# A helical minibinder against a DUF4157 protein

The starting design is an 87-residue minibinder that rests its first and third helices against the target, a DUF4157 domain-containing protein from unclassified Demerecviridae. None of the binders here has been made or tested, and their structures and binding effects are all predictions.

Target sequence: MVKSEIIALHKQICQDYDIKASLEFTGINPVFAAKVQRRPNEWFNIILTECNPEHLIHEVAHILEWRAHGDSSAHGYRWMQYYEKLEDQYVSN

Starting design: SEALIERMFDWAQRLVRLKAYAEVAESPEEAERHREEFNRSFEEAKREARNLSGRNQRRLARFFREGFREDVENLKEEIREERAAAQ

Folding the sequences together gives this model.
């Protein structure tokens, strides 16, 4: 996926779920493939190291889990449910 | 059932903790205790996983492929930070 397509996907997902999130790109590194940071006023920052839609929805699943439950520190059953919904909606096509 | 797959994900998080504590262990004996418990619990979890539907086996497999190592590394960092703060 090219960068313009991942940016458009980010905007679409944030619009569809009413998410306040910025999108940032950084270089490939050995520490993380993607990351989400919580900001004041229910904002989030999503950081991607690659233009990979699976990395994007991985982090959005954390945002949705945080919004619904107040926590998203692990990849448990709750996170997986959000991830699978996002994968079905945006990645399988 | 959904209750079974949810319990299997809770079990998976216990495996994350055992792996993390083994990897940050402060002695060889501590490391070995956590590794032995991890191996025992993992074999038990594999046996229980056979009762899951094919779909639920794939959901659990995705966790071990894509989330397990990240959860372990995040927990190791938390443990290291807690130890540093306690000094």
């Amino acid at each position: 996926m090219v960068k313009s397509e991942i940016i458009a996907l980010h905007k679409q997902i944030c619009q569809d779920y009413d998410i306040k999130a910025s999108l940032e790109f950084t270089g490939i590194n050995p520490v993380f493939a993607a990351k989400v940071q919580r900001r004041p006023n229910e904002w989030f920052n999503i950081i991607l190291t690659e233009c990979n839609p699976e990395h994007l929805i991985h982090e959005v699943a954390h945002i949705l889990e945080w919004r619904a439950h107040g926590d998203s520190s692990a990849h448990g059953y709750r996170w997986m449910q959000y991830y699978e919904k996002l994968e079905d909606q945006y990645v399988s096509n | 059932s959904e209750a079974l797959i949810e319990r299997m994900f809770d079990w998976a998080q216990r495996l994350v903790r055992l792996k993390a504590y083994a990897e940050v262990a402060e002695s060889p004996e501590e490391a070995e205790r956590h590794r032995e418990e991890f191996n025992r619990s993992f074999e038990e979890a594999k046996r229980e996983a056979r009762n899951l539907s094919g779909r639920n086996q794939r959901r659990l497999a995705r966790f071990f492929r894509e989330g397990f190592r990240e959860d372990v590394e995040n927990l190791k960092e938390e443990i290291r930070e807690e130890r540093a703060a306690a000094q």

On the binder's first helix, Glu2 hydrogen bonds to the target's Tyr77, Glu6 lies against the same residue, and Phe9 covers the target's Gly76, Tyr77 and Met80. On the third helix, Arg55 and Arg59 form salt bridges with the target's Glu84, while Arg62 pairs with the target's Glu87 and leans on its Met80 and Tyr83. Farther along, the binder's Phe63, Glu70 and Asp71 gather around a target loop that carries His75.

## Beside the target's Tyr77 and Glu84

The first trial changes the binder's Ile5 to Gln, on the first helix, where the isoleucine just grazes the target's Tyr77. Computed binding goes down relative to the starting design. The variant cannot be placed reliably on the target, so its contacts are unknown, but a polar amide may be a poorer neighbor for the ring than a hydrocarbon.

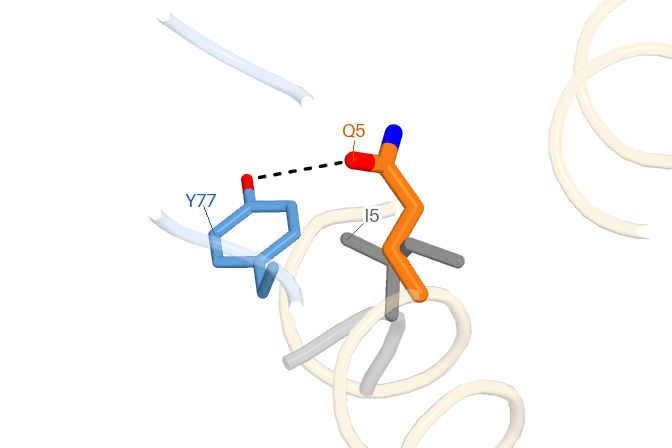
Ile5 to Gln beside the target's Tyr77, with the old side chain in gray, the new one in orange and the target in blue. Only one of the repeated predictions is pictured each time, with dashes for its possible hydrogen bonds; the text goes by what most predictions agree on, which may be fewer bonds.

Next comes Arg59 to Ile, on the binder's third helix. The arginine lies against the target's Glu84 and forms a salt bridge with it. The predicted effect is negative. No dependable bound structure emerges, though the likely cost is the charge pair, which isoleucine cannot supply.

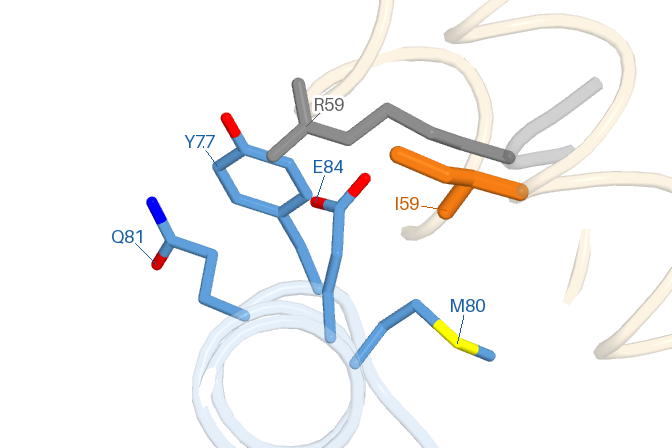
Arg59 to Ile, with the target's Tyr77, Met80, Gln81 and Glu84.

Arg59 to Val puts a smaller branched side chain in place of the same partner of the target's Glu84. This is computed to be unfavorable, and the binder's placement is again uncertain. Valine presumably shares isoleucine's lack of charge and reach.

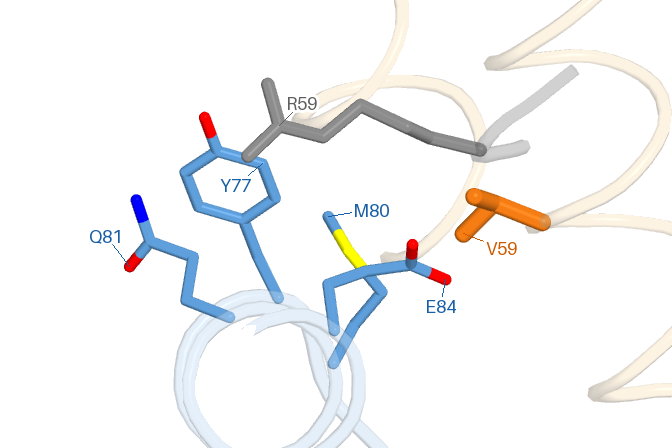
Arg59 to Val, with the target's Tyr77, Met80, Gln81 and Glu84.

## The second helix and the edge of the target loop

Glu32 to Arg reverses a charge on the binder's second helix, at a position with no lasting contact with the target. Computed binding is essentially unchanged, and the starting design stays in place. The arginine finds no steady partner either, which probably explains why the charge matters so little.

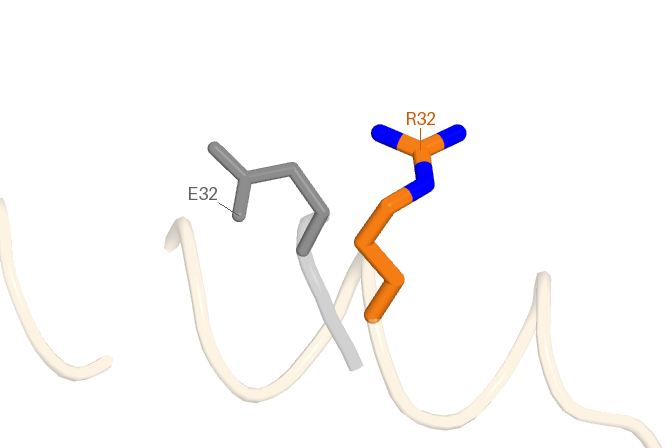
Glu32 to Arg, with no target residue near enough to be drawn.

On the third helix, Glu70 to Ala shortens a binder side chain that rests against the target's His75. The predicted effect is positive, and this becomes the best design so far, with Ala70 carried forward. Alanine only brushes His75, while elsewhere the binder's Arg59 takes over from Arg62 in contacting the target's Met80. The glutamate may have been costly to hold partly out of water, though the shift around Met80 could also contribute.

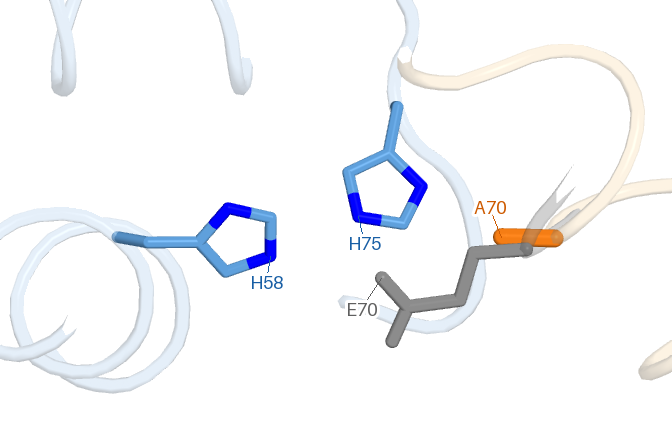
Glu70 to Ala, with the target's His58 and His75.

## Around the target's Tyr77 and His75 rings

Glu6 to Asp keeps the charge but removes a methylene from a first-helix residue lying along the target's Tyr77. Computed binding goes down sharply against the best design so far. The prediction settles on no clear arrangement. One reading is that the contact depends on glutamate's length, which lets its carbon chain lie against the ring.

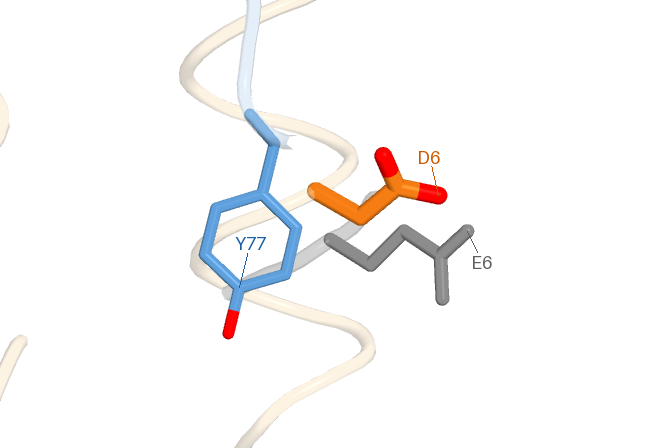
Glu6 to Asp beside the target's Tyr77.

Phe63 to Tyr adds a hydroxyl to a ring on the binder's third helix that sits against the target's His75. The substitution is computed to be strongly unfavorable. With no trustworthy model of the complex, the cause is a guess: the hydroxyl may lack either room or a hydrogen bond partner.

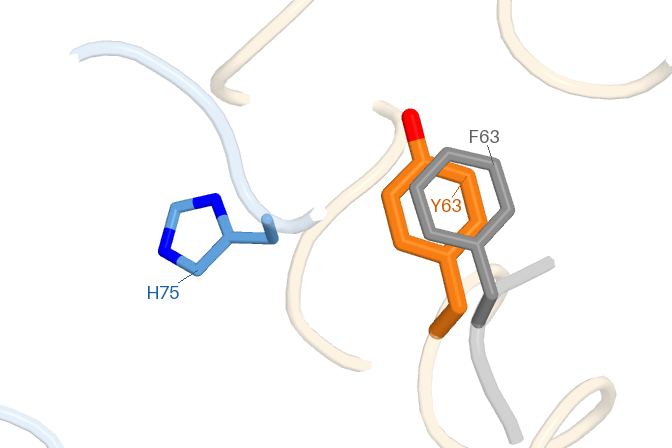
Phe63 to Tyr beside the target's His75.

Phe63 to His offers that same target histidine a smaller, more polar ring. The predicted effect is negative. The binder's new His63 still lies against His75 and even hydrogen bonds to its backbone. A polar group must give up water to make such a bond, and here the exchange apparently does not make up for losing phenylalanine's nonpolar face.

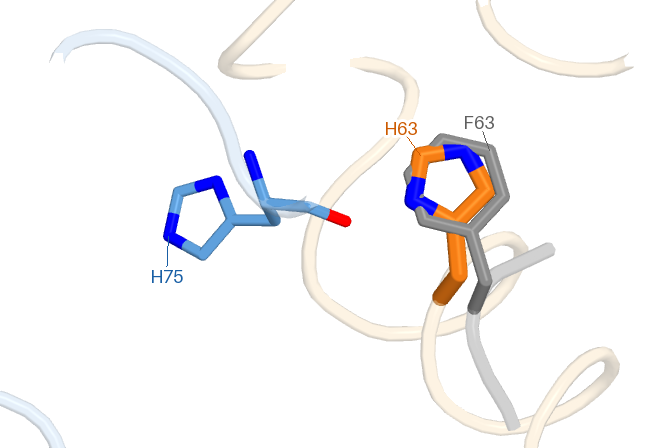
Phe63 to His beside the target's His75.

Back on the first helix, Phe9 to Tyr alters the binder ring that spans the target's Gly76, Tyr77 and Met80. Computed binding goes down, and how the variant would sit is unresolved. A patch made of glycine, an aromatic ring and methionine may have little to offer an added hydroxyl.

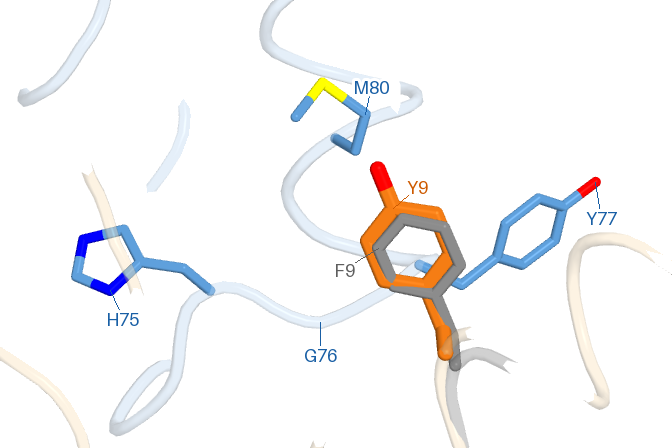
Phe9 to Tyr, with the target's His75, Gly76, Tyr77 and Met80.

## Charged residues on the third helix

In the best design so far, the binder's Arg59 touches the target's Met80 and pairs with its Glu84. Changing Arg59 to Asp is computed to be unfavorable. The new contacts cannot be read with confidence, but a short acid cannot keep the salt bridge and may repel Glu84. Together with isoleucine and valine, it suggests that this position needs a long, positive side chain.

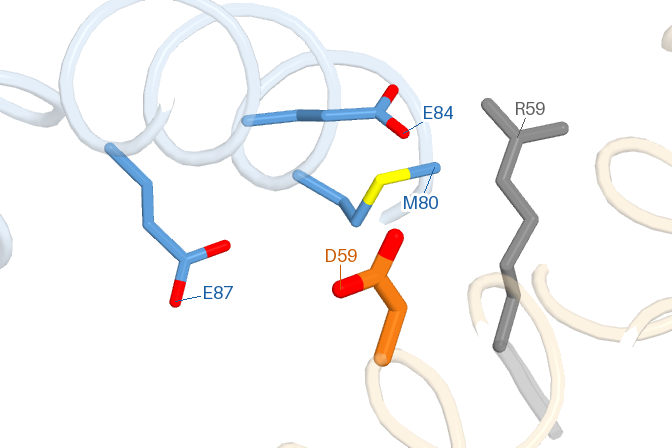
Arg59 to Asp, with the target's Met80, Glu84 and Glu87.

Asp71 to Tyr exchanges a small acid for a large aromatic residue. The binder's aspartate nestles against the target's Ala74 and His75, hydrogen bonding to both the backbone and the side chain of the histidine. The predicted effect is strongly negative, and no well-defined complex results. Tyrosine probably cannot reproduce the carboxylate's hydrogen bonds and may also crowd the loop.

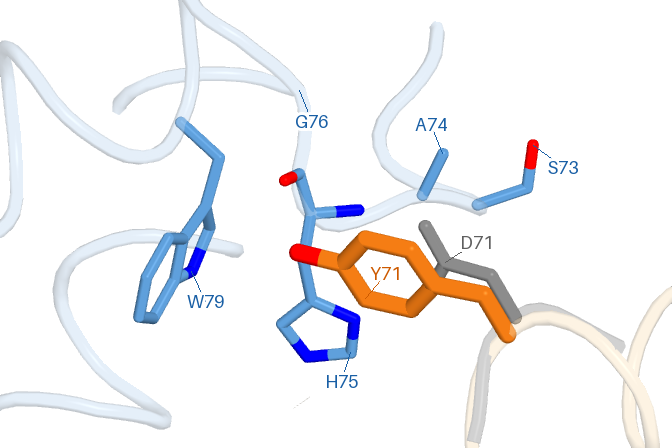
Asp71 to Tyr, laid onto the earlier design's pose, with the target's Ser73, Ala74, His75, Gly76 and Trp79.

## Nonpolar side chains on the first and third helices

Ile5 to Leu moves a branch point in the binder residue that lightly touches the target's Tyr77. Computed binding goes up, and Leu5 joins Ala70 in the best design so far. The leucine now makes fuller contact with the tyrosine. Since the two side chains are alike in size and greasiness, the gain likely comes from shape, with leucine branching farther from the backbone. Leucine also tends to suit helices better.

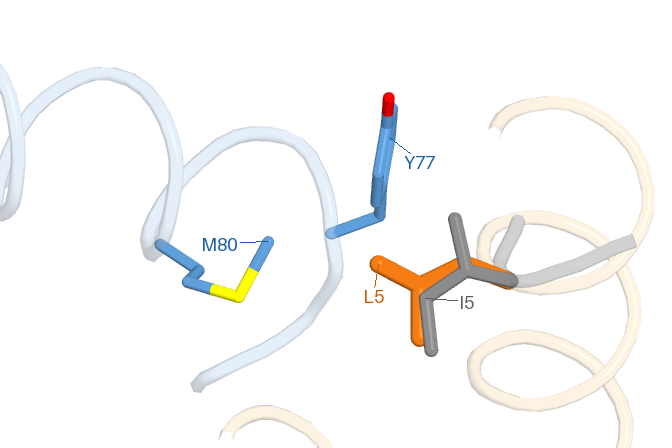
Ile5 to Leu, with the target's Tyr77 and Met80.

Phe63 to Leu replaces the binder ring beside the target's His75 with an aliphatic group. The substitution is computed to be unfavorable. Leucine keeps the contact with His75, so the contacts alone do not explain the drop. Taken with tyrosine and histidine, the result hints that the site prefers a ring that is both flat and nonpolar.

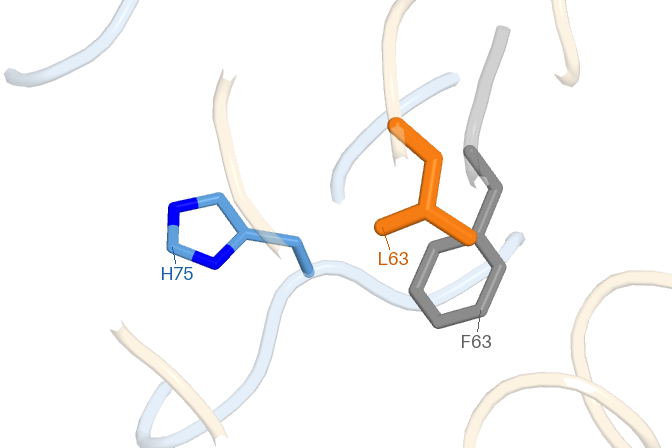
Phe63 to Leu beside the target's His75.

Leu5 to Trp enlarges the binder side chain now seated against the target's Tyr77. Computed binding goes down steeply, leaving no convincing placement for the binder. The indole may be too bulky for a spot where a medium-sized hydrocarbon fits.

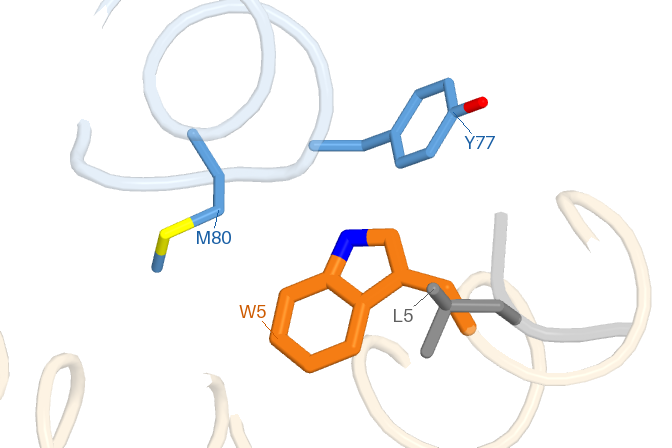
Leu5 to Trp, with the target's Tyr77 and Met80.

The next trial changes the binder's Leu75 to Ala, trimming a third-helix residue that does not consistently touch the target. The predicted effect is about neutral, and the leucine is kept. Alanine makes no regular contact either, as expected of a position outside the binding surface.

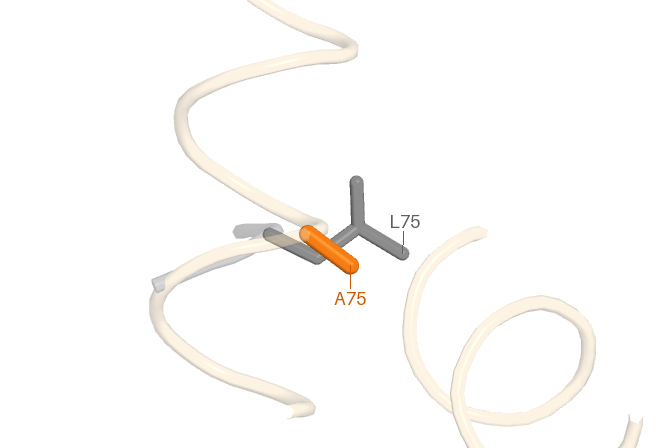
The binder's Leu75 to Ala, with no target residue near enough to be drawn.

## Facing the target loop

Gln13 to Asn shortens an amide side chain on the binder's first helix that skims the target's Ala74, His75 and Gly76. It is computed to be strongly unfavorable. Asparagine has no steady contact with the target, and a salt bridge gained between the binder's Arg55 and the target's Glu84 does not compensate. Glutamine's reach may matter, but such light contacts do not readily explain so large a loss.

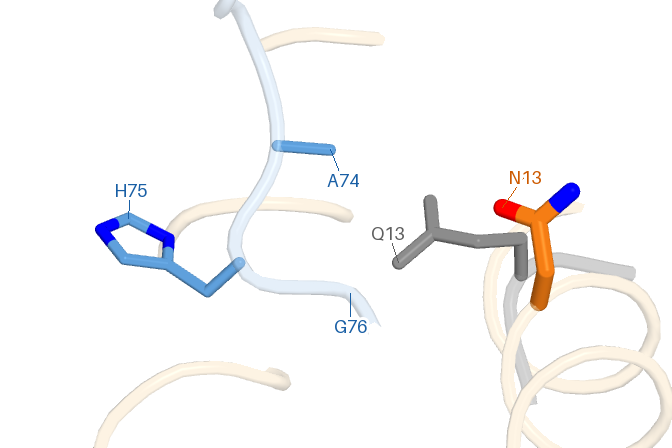
Gln13 to Asn, with the target's Ala74, His75 and Gly76.

Gly67 to Asn adds a side chain on the binder's third helix, where glycine makes only glancing contact with the target's His75. The predicted effect is strongly positive, and the substitution is kept. Asn67 now sits against His75, plausibly filling a gap between the binder's Phe63 and Asp71, each a helical turn away. Replacing a flexible glycine may also steady the helix.

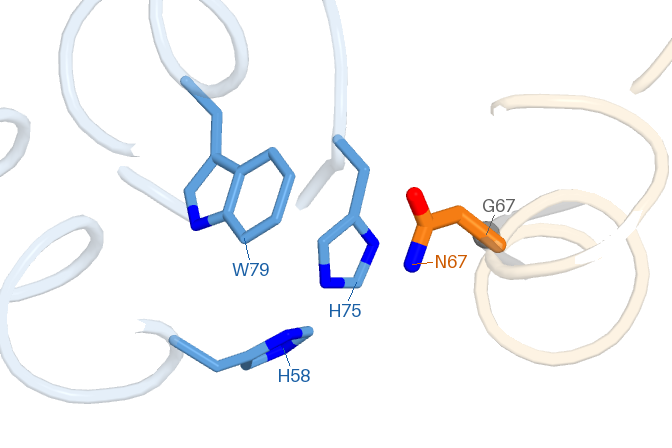
Gly67 to Asn, with the target's His58, His75 and Trp79.

## The whole interface

The best design overall carries Ile5 to Leu, Gly67 to Asn and Glu70 to Ala. Its computed binding is far better than that of the starting design, and its interface is predicted with confidence.

Final design: SEALLERMFDWAQRLVRLKAYAEVAESPEEAERHREEFNRSFEEAKREARNLSGRNQRRLARFFRENFRADVENLKEEIREERAAAQ

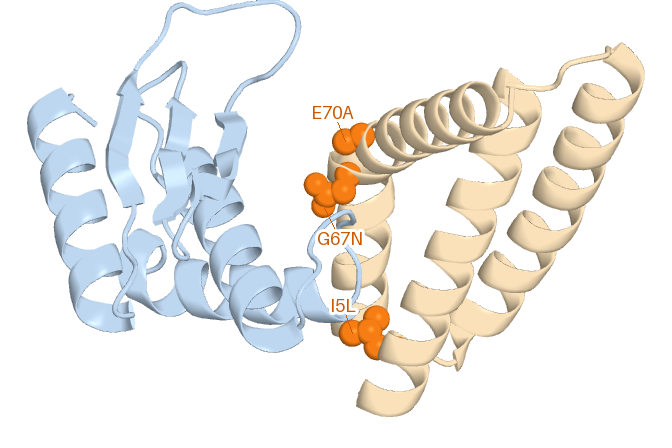
The final complex, with the target in pale blue, the binder in pale orange and the side chains that differ from the start as orange spheres.

The predictions favor a binder that fits closely around the target's His75. On the binder's third helix, that means a plain phenyl ring at position 63, asparagine in preference to glycine at 67, alanine in preference to glutamate at 70, and a hydrogen-bonding aspartate at 71. From the first helix, Gln13 appears to need its full length to reach the same loop.

Around the target's Tyr77 and Met80, they favor a medium-sized nonpolar leucine at binder position 5, glutamate at 6 and phenylalanine at 9. The target's Glu84 calls for the length and positive charge of the binder's Arg59. The binder's Glu2 and Arg62 add polar contacts with the target's Tyr77 and Glu87, respectively, though no trial tests their worth.

The predictions argue against adding hydroxyls to the binder's Phe9 or Phe63, shortening Glu6 or Gln13, removing the positive charge at 59, putting an amide at 5, or placing large aromatic residues at 5 or 71. Across this site, a side chain's exact length and shape appear to count as much as its chemical class.